# Designing a minibinder for a bacterial RidA protein

The target is a bacterial protein of the RidA family. Its binding site combines a helix face with neighbouring strands and loops.

Target sequence: MSIHRKAHSGGVGYSLSTSVQGPGELIYVSGVIGTGDTLAEQTGSCFDQIEQALAAHGATLASVVRITSYLTSLDEYGDFSRIRGERFDDDLPSSTAVQVAGLLFDGLIEIDAIAFLPA

Starting binder, 83 residues: SERRKKMYAILTDKEFKAGVKKAKAEAEAKGEKFSEEQFKKALRAAGKAYAKSKGLSEKEVLELLEAQFKNSLGEMYAIVLSN

In silico complex, binder last:
């Protein structure tokens, strides 16, 4: 009888808020810069990299409660949003997306994440 | 997840997006702001056309769209009015 994570639904592809409770491990994933030719490809690459970083702690994308996304252009926002919606199951992370002046390596997108792995 | 997949299919459909963009352009050509209510109206109209073109229930498509009006209108705007 433990509820380790609650989400306030209401967003297309993200939660308005999330909360965690009980013992567990907070995992902070450093921002990863996407690779690939398109925003869609680079977004997928970011989630692949985050998934690998989480695996080092025995966690998966299902453990992610929060992401922040940094895009150099919002022109193809829908592609970012679609990929995000495909990569997470029913308990969607909370999310912020902002346009930035630029990213290292001329990246189109960078994503960081916070995950919670219950004990 | 099935509900989310259906919503993304609608919002990213090229003809759906074009219909909403056309409504925005028409309002601006008249010197009007493309208000939240005009956006909702455009979403409903584009949703009806989408349902017809795909052979889907108009009622079901409109219910999916309208369920998101309270908390997700900004996200829908960002998806639909992007390229």

The site spans target H8 to L16, a glycine-rich stretch containing V12, and target L74 to L92, where a helix presents Y77, S81, R82 and R84. Nothing here has been assayed: structures and effects on binding are all computed.

Each mutant is made from, and compared with, the template, meaning the best design so far.

## R4H+N83R

What happens with histidine in helix 1 and arginine at the binder's C-terminus?

Prediction: Predicted binding is weaker. In the template, binder R4 hydrogen-bonds to the backbone of target G85, F88 and D89, while binder N83 pairs backbone to backbone with target D75. The mutant cannot be placed reliably. Histidine may lack arginine's reach, but either replacement could be responsible.

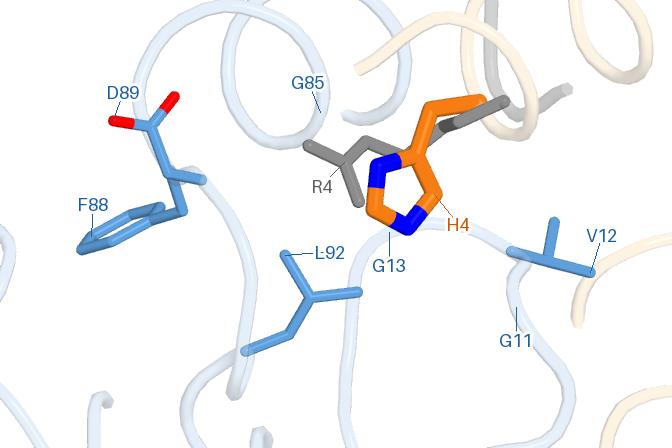
R4H near target G85, F88 and D89, with the old side chain gray, the new one orange and target residues blue. These views use one predicted model apiece and draw its polar contacts as dashes; the text follows the consensus of the predictions, so the two can differ.

## T12L

How does leucine compare with threonine at this helix 1 position?

Prediction: The modelled interface improves. Threonine has no lasting contact, whereas leucine rests against target G78 and R82. Its longer, nonpolar side chain probably covers surface left open by the glycine. T12L joins the template.

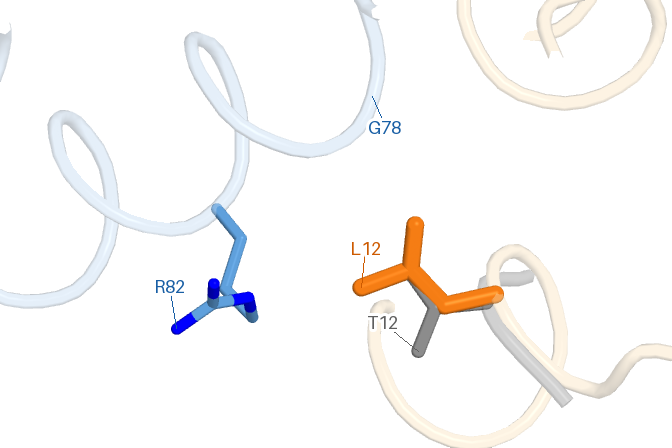
T12L beside target G78 and R82.

## Y8Q+A78K

What do glutamine in helix 1 and lysine in helix 5 do together?

Prediction: Predicted affinity is lower. Binder Y8 lies against target V12, S81, R82 and G85 and hydrogen-bonds to V12 and S81. Glutamine keeps only the target R82 contact, while lysine, like alanine, touches target Y77. Losing the ring is a plausible cost, though the replacements are not separated.

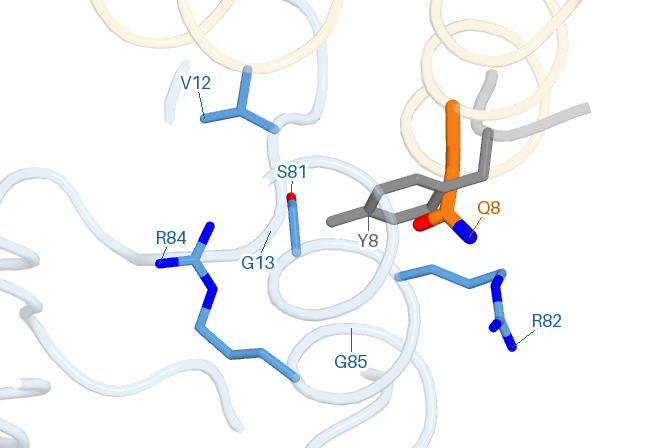
Y8Q among target V12, S81, R82 and G85.

## S72L+N83R

How does leucine in helix 5 fare alongside a terminal arginine?

Prediction: The modelled interface deteriorates. Leucine touches target H8 and V12 but gives up serine's hydrogen bond to the V12 backbone, and binder Q68 also loses contact with that valine. The arginine adds salt bridges to target D75 and E76, so new charge pairs do not guarantee a gain.

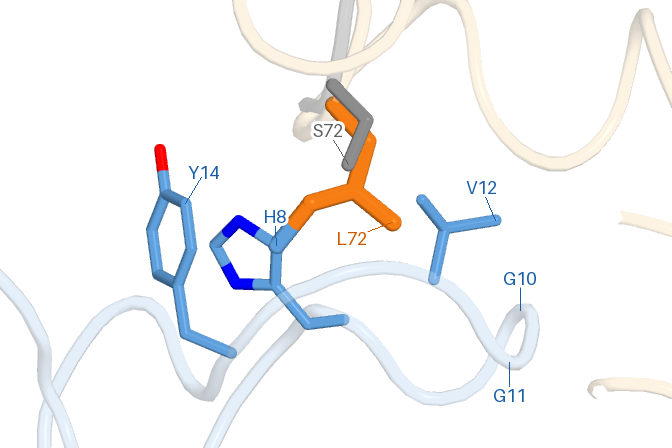
S72L near target H8, G11 and V12.

## N71Y

What if the loop before helix 5 carries tyrosine?

Prediction: Predicted binding is about the same. Tyrosine keeps the contact with target L16 and also reaches target H8, apparently to little effect. The template retains N71.

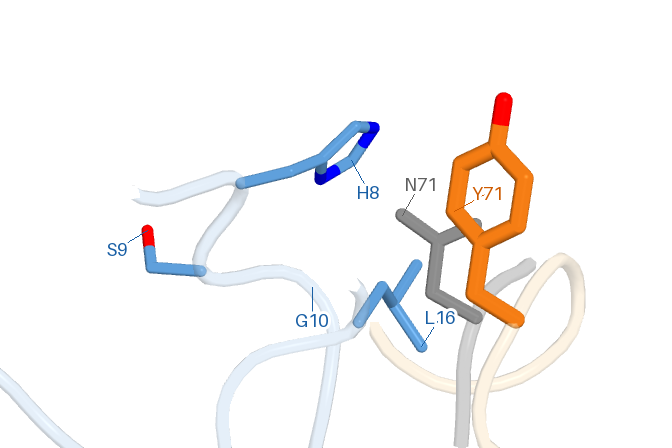
N71Y beside target H8 and L16.

## S72G+G74P

What follows from glycine and proline early in helix 5?

Prediction: Predicted binding is stronger. Glycine only grazes target G10 and G11, and serine's hydrogen bond disappears, but binder Q68 and N71 now bond to the backbone of target V12 and S9, respectively. Proline makes no persistent contact. The pair may reshape the start of the helix, positioning nearby residues better. Both replacements enter the template.

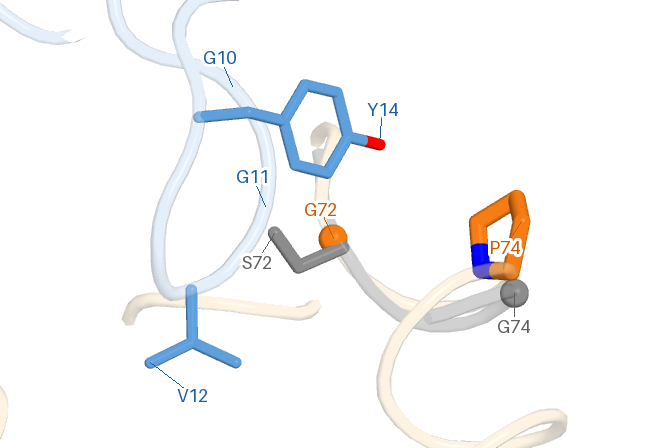
S72G+G74P with target G10, G11, V12 and Y14.

## R4Y

What does tyrosine do in place of this helix 1 arginine?

Prediction: It lowers predicted affinity. Tyrosine bonds to the backbone of target G11 and touches target V12, G13 and L92, but arginine's bonds to target G85, F88 and D89 vanish. Arginine can donate hydrogen bonds to several carbonyls at once, which probably suits this helix end.

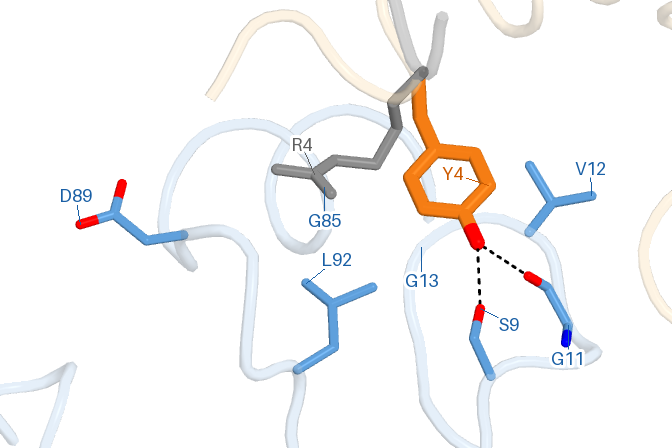
R4Y among target G11, V12, G85, D89 and L92.

## L12E+G72S

What if helix 1 takes glutamate and position 72 returns to serine?

Prediction: This pair weakens predicted binding. Glutamate forms a salt bridge with target R82, but loses leucine's contact with target G78 and sits near the like charge of target D79. Serine bonds to the target backbone while binder Q68 and N71 cease to. Either trade could be costly.

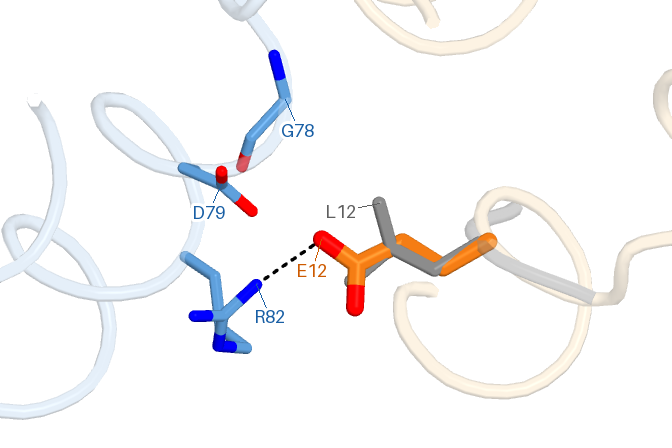
L12E beside target G78, D79 and R82.

## A78I+N83Y

How do isoleucine in helix 5 and a terminal tyrosine fare?

Prediction: Predicted affinity is much lower. Isoleucine still meets target Y77, and tyrosine touches target D75 without the former backbone bond. Farther away, binder Y8 loses its bond to target V12 and its contact with target G85, suggesting that the whole binder shifts.

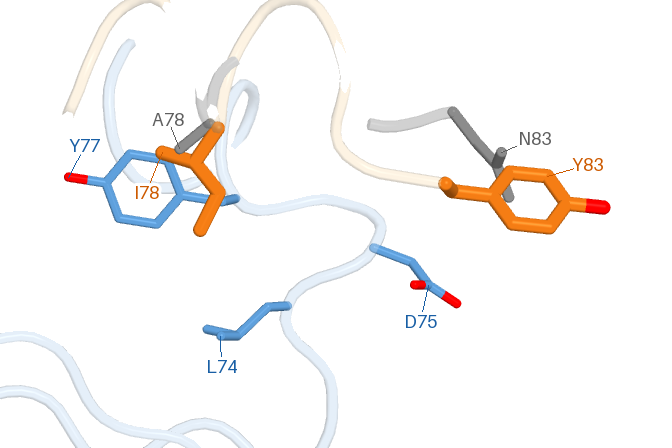
A78I+N83Y near target L74, D75 and Y77, with the old binder overlaid on the new pose.

## Y8F+E75K

What comes of removing a hydroxyl in helix 1 and reversing a charge in helix 5?

Prediction: Predicted binding is far weaker, and no dependable arrangement emerges. In the template, binder E75 forms a salt bridge with target R84 and hydrogen-bonds to target Y77 and S81. Lysine would probably repel that arginine, while phenylalanine lacks the hydroxyl for bonding to target V12 and S81. Both may contribute.

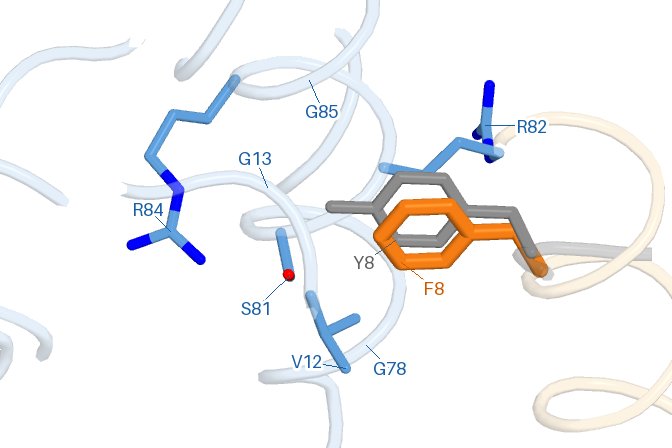
Y8F among target V12, S81, R82 and G85.

## S82R+N83K

How does a positively charged binder tail perform?

Prediction: The modelled interface deteriorates. The new arginine touches target L74 and the lysine touches target D75, but hydrogen bonds to the backbone of target G78 and D75 are lost. Despite the acidic residues nearby, no salt bridge appears that might compensate.

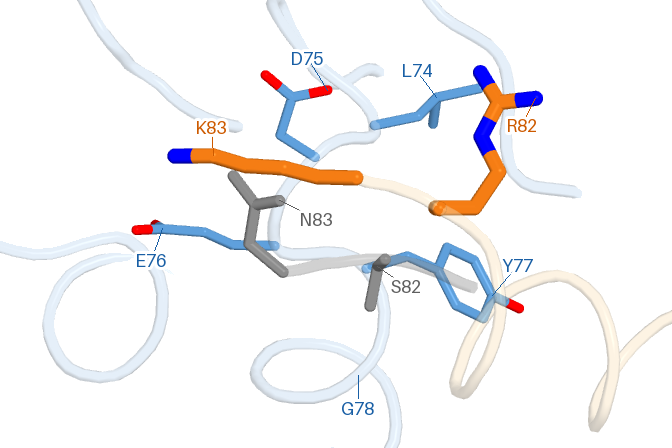
S82R+N83K near target L74, D75, E76 and G78.

## A78I

What does this helix 5 isoleucine do alone?

Prediction: Predicted binding is weaker. Contact with target Y77 persists, but binder Y8 and Q68 lose their bonds to the target V12 backbone. The branched side chain may nudge the binder out of position. Because A78I+N83Y fares worse still, N83Y seems to add its own cost there.

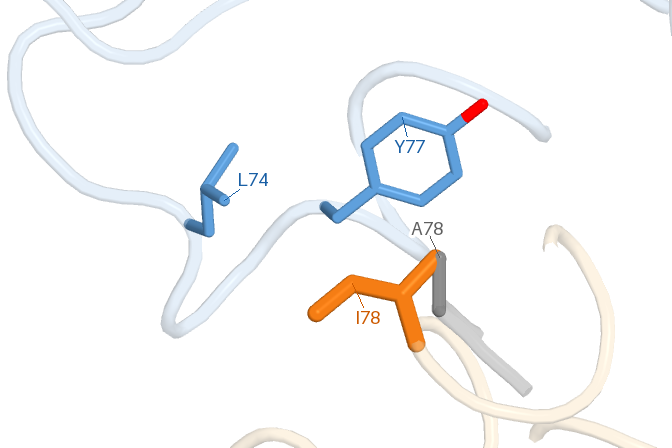
A78I beside target L74 and Y77.

## M7L

What happens when leucine replaces methionine in helix 1?

Prediction: Predicted affinity is essentially unchanged. Leucine sits more closely against target V12, but binder Q68 and N71 lose their bonds to the target backbone. These effects may cancel, and the template keeps M7.

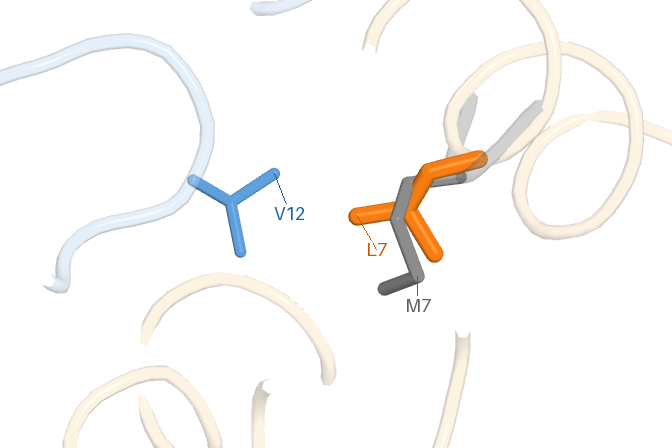
M7L beside target V12.

## G72K+I79F

How does helix 5 respond to lysine and phenylalanine?

Prediction: The modelled interface deteriorates sharply, leaving the binder's placement uncertain. In the template, I79 nestles against target Y77, G78 and S81, while binder G72 skims target G10 and G11. Crowding at either spot is plausible, but there are no reliable new contacts to confirm it.

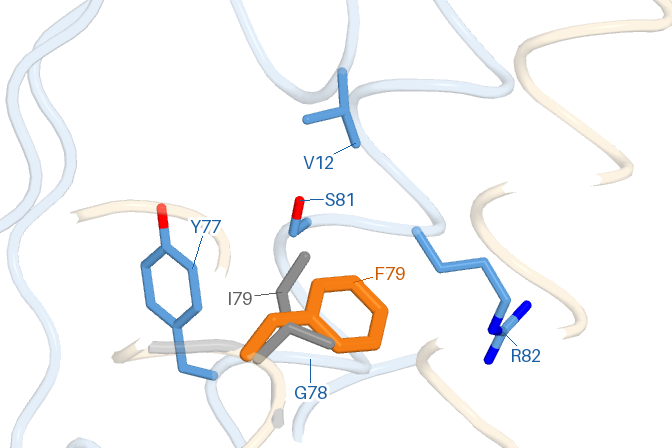
I79F near target Y77, G78 and S81.

## A45E

What is the effect of glutamate in helix 3?

Prediction: Predicted binding hardly changes. Neither side chain engages the target consistently, which probably explains the indifference. The template keeps A45.

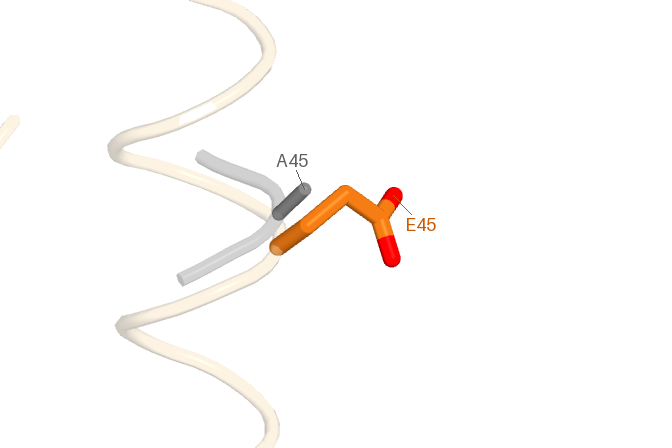
A45E, with no target residue near enough to draw.

## Q68W

How does tryptophan fare in helix 4?

Prediction: Predicted affinity is lower. Tryptophan lies against target G11 and V12 and bonds to the backbone of G11 instead of V12. Binder S1 and R4 gain contacts with target D90, but binder R4 and Y8 lose bonds to target D89 and V12, respectively. The bulky ring may displace more valuable interactions.

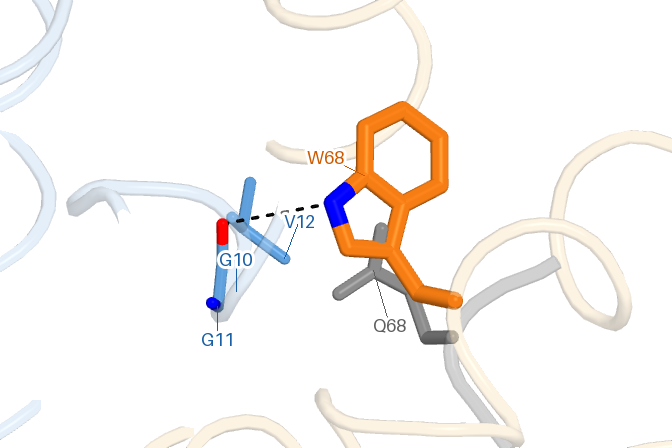
Q68W beside target G10, G11 and V12.

## E75K+N83D

What results from lysine in helix 5 and a terminal aspartate?

Prediction: Predicted binding is much weaker, with no trustworthy placement. Binder K75 would face target R84, and binder D83 would approach target D75, so repulsion is possible at both. The shared outcome with Y8F+E75K casts suspicion on E75K without isolating it.

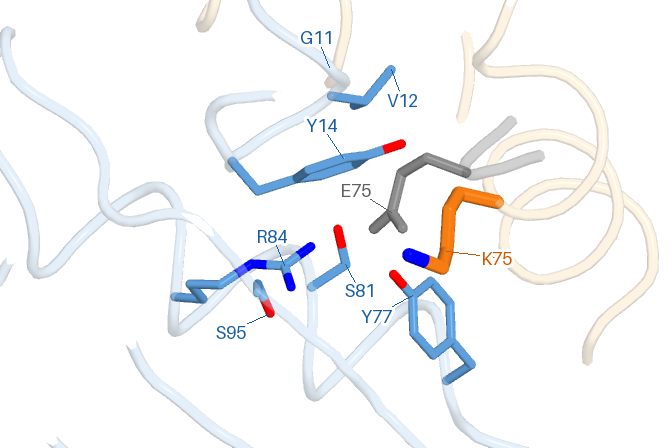
E75K among target Y14, Y77, S81 and R84.

## E36D+L81M

What do conservative replacements in helices 3 and 5 do?

Prediction: Predicted affinity is higher. Neither position holds a target contact before or after, although binder S82 now touches target Y77. The contacts do not clearly explain the gain. Both replacements enter the template.

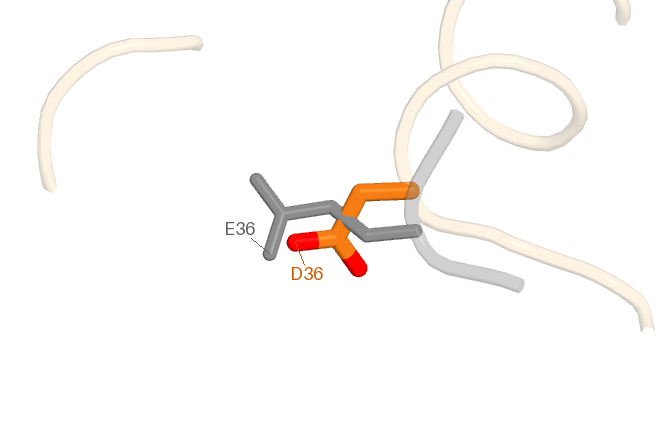
E36D, with no target residue close enough to show.

## R4L+E75F

What if these charged residues in helices 1 and 5 become hydrophobic?

Prediction: The modelled interface deteriorates greatly. Leucine touches target V12, G13, G85 and L92 without arginine's backbone bonds. Phenylalanine keeps contact with target Y14 but loses the polar links to target Y77, S81 and R84. Nonpolar contact seems a poor substitute for these networks.

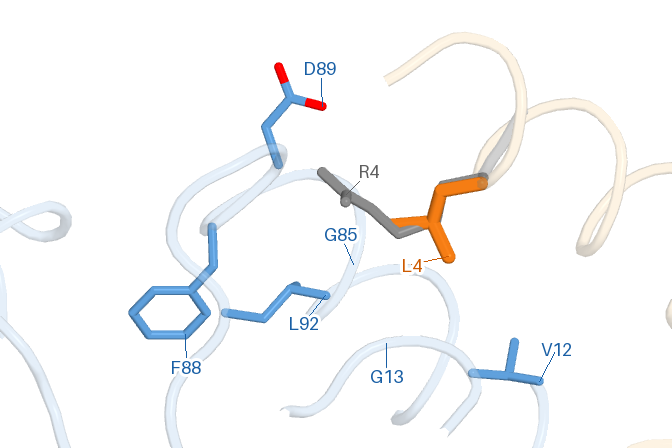
R4L among target V12, G13, G85 and L92.

## T12L+E36D+S72G+G74P+L81M

The best design overall carries these replacements. Its predicted binding is far stronger than that of the starting binder, and its interface is modelled with confidence.

Final sequence: SERRKKMYAILLDKEFKAGVKKAKAEAEAKGEKFSDEQFKKALRAAGKAYAKSKGLSEKEVLELLEAQFKNGLPEMYAIVMSN

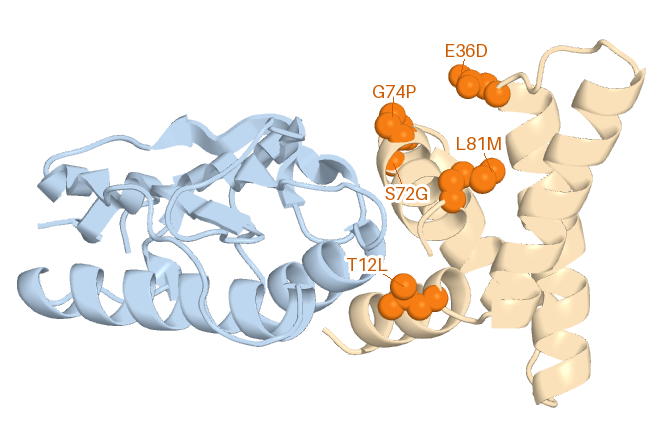
The final complex, with the target pale blue, the binder pale orange and side chains that differ from the start as orange spheres.

## What this target wants from a binder

The predictions favor keeping a set of polar anchors on the binder. Arginine at 4 reaches the backbone of target G85, F88 and D89, tyrosine at 8 bridges target V12 and S81, and glutamate at 75 engages target Y77, S81 and R84. Of these, only position 4 is tested alone.

Around them, the predictions favor leucine at binder position 12, over target G78 and R82, and a small alanine at 78, against target Y77. Glutamine at 68 is preferred to tryptophan beside target V12. Paired replacements also support glycine at 72 with proline at 74, isoleucine at 79, and a binder tail whose S82 and N83 hydrogen-bond to the target backbone.

The predictions argue against hydrophobic or oppositely charged substitutes for the anchors, extra bulk at binder positions 68, 72, 78 and 79, and charges added simply because an opposite charge lies nearby. On this surface, a new contact seldom makes up for a disturbed hydrogen-bond network.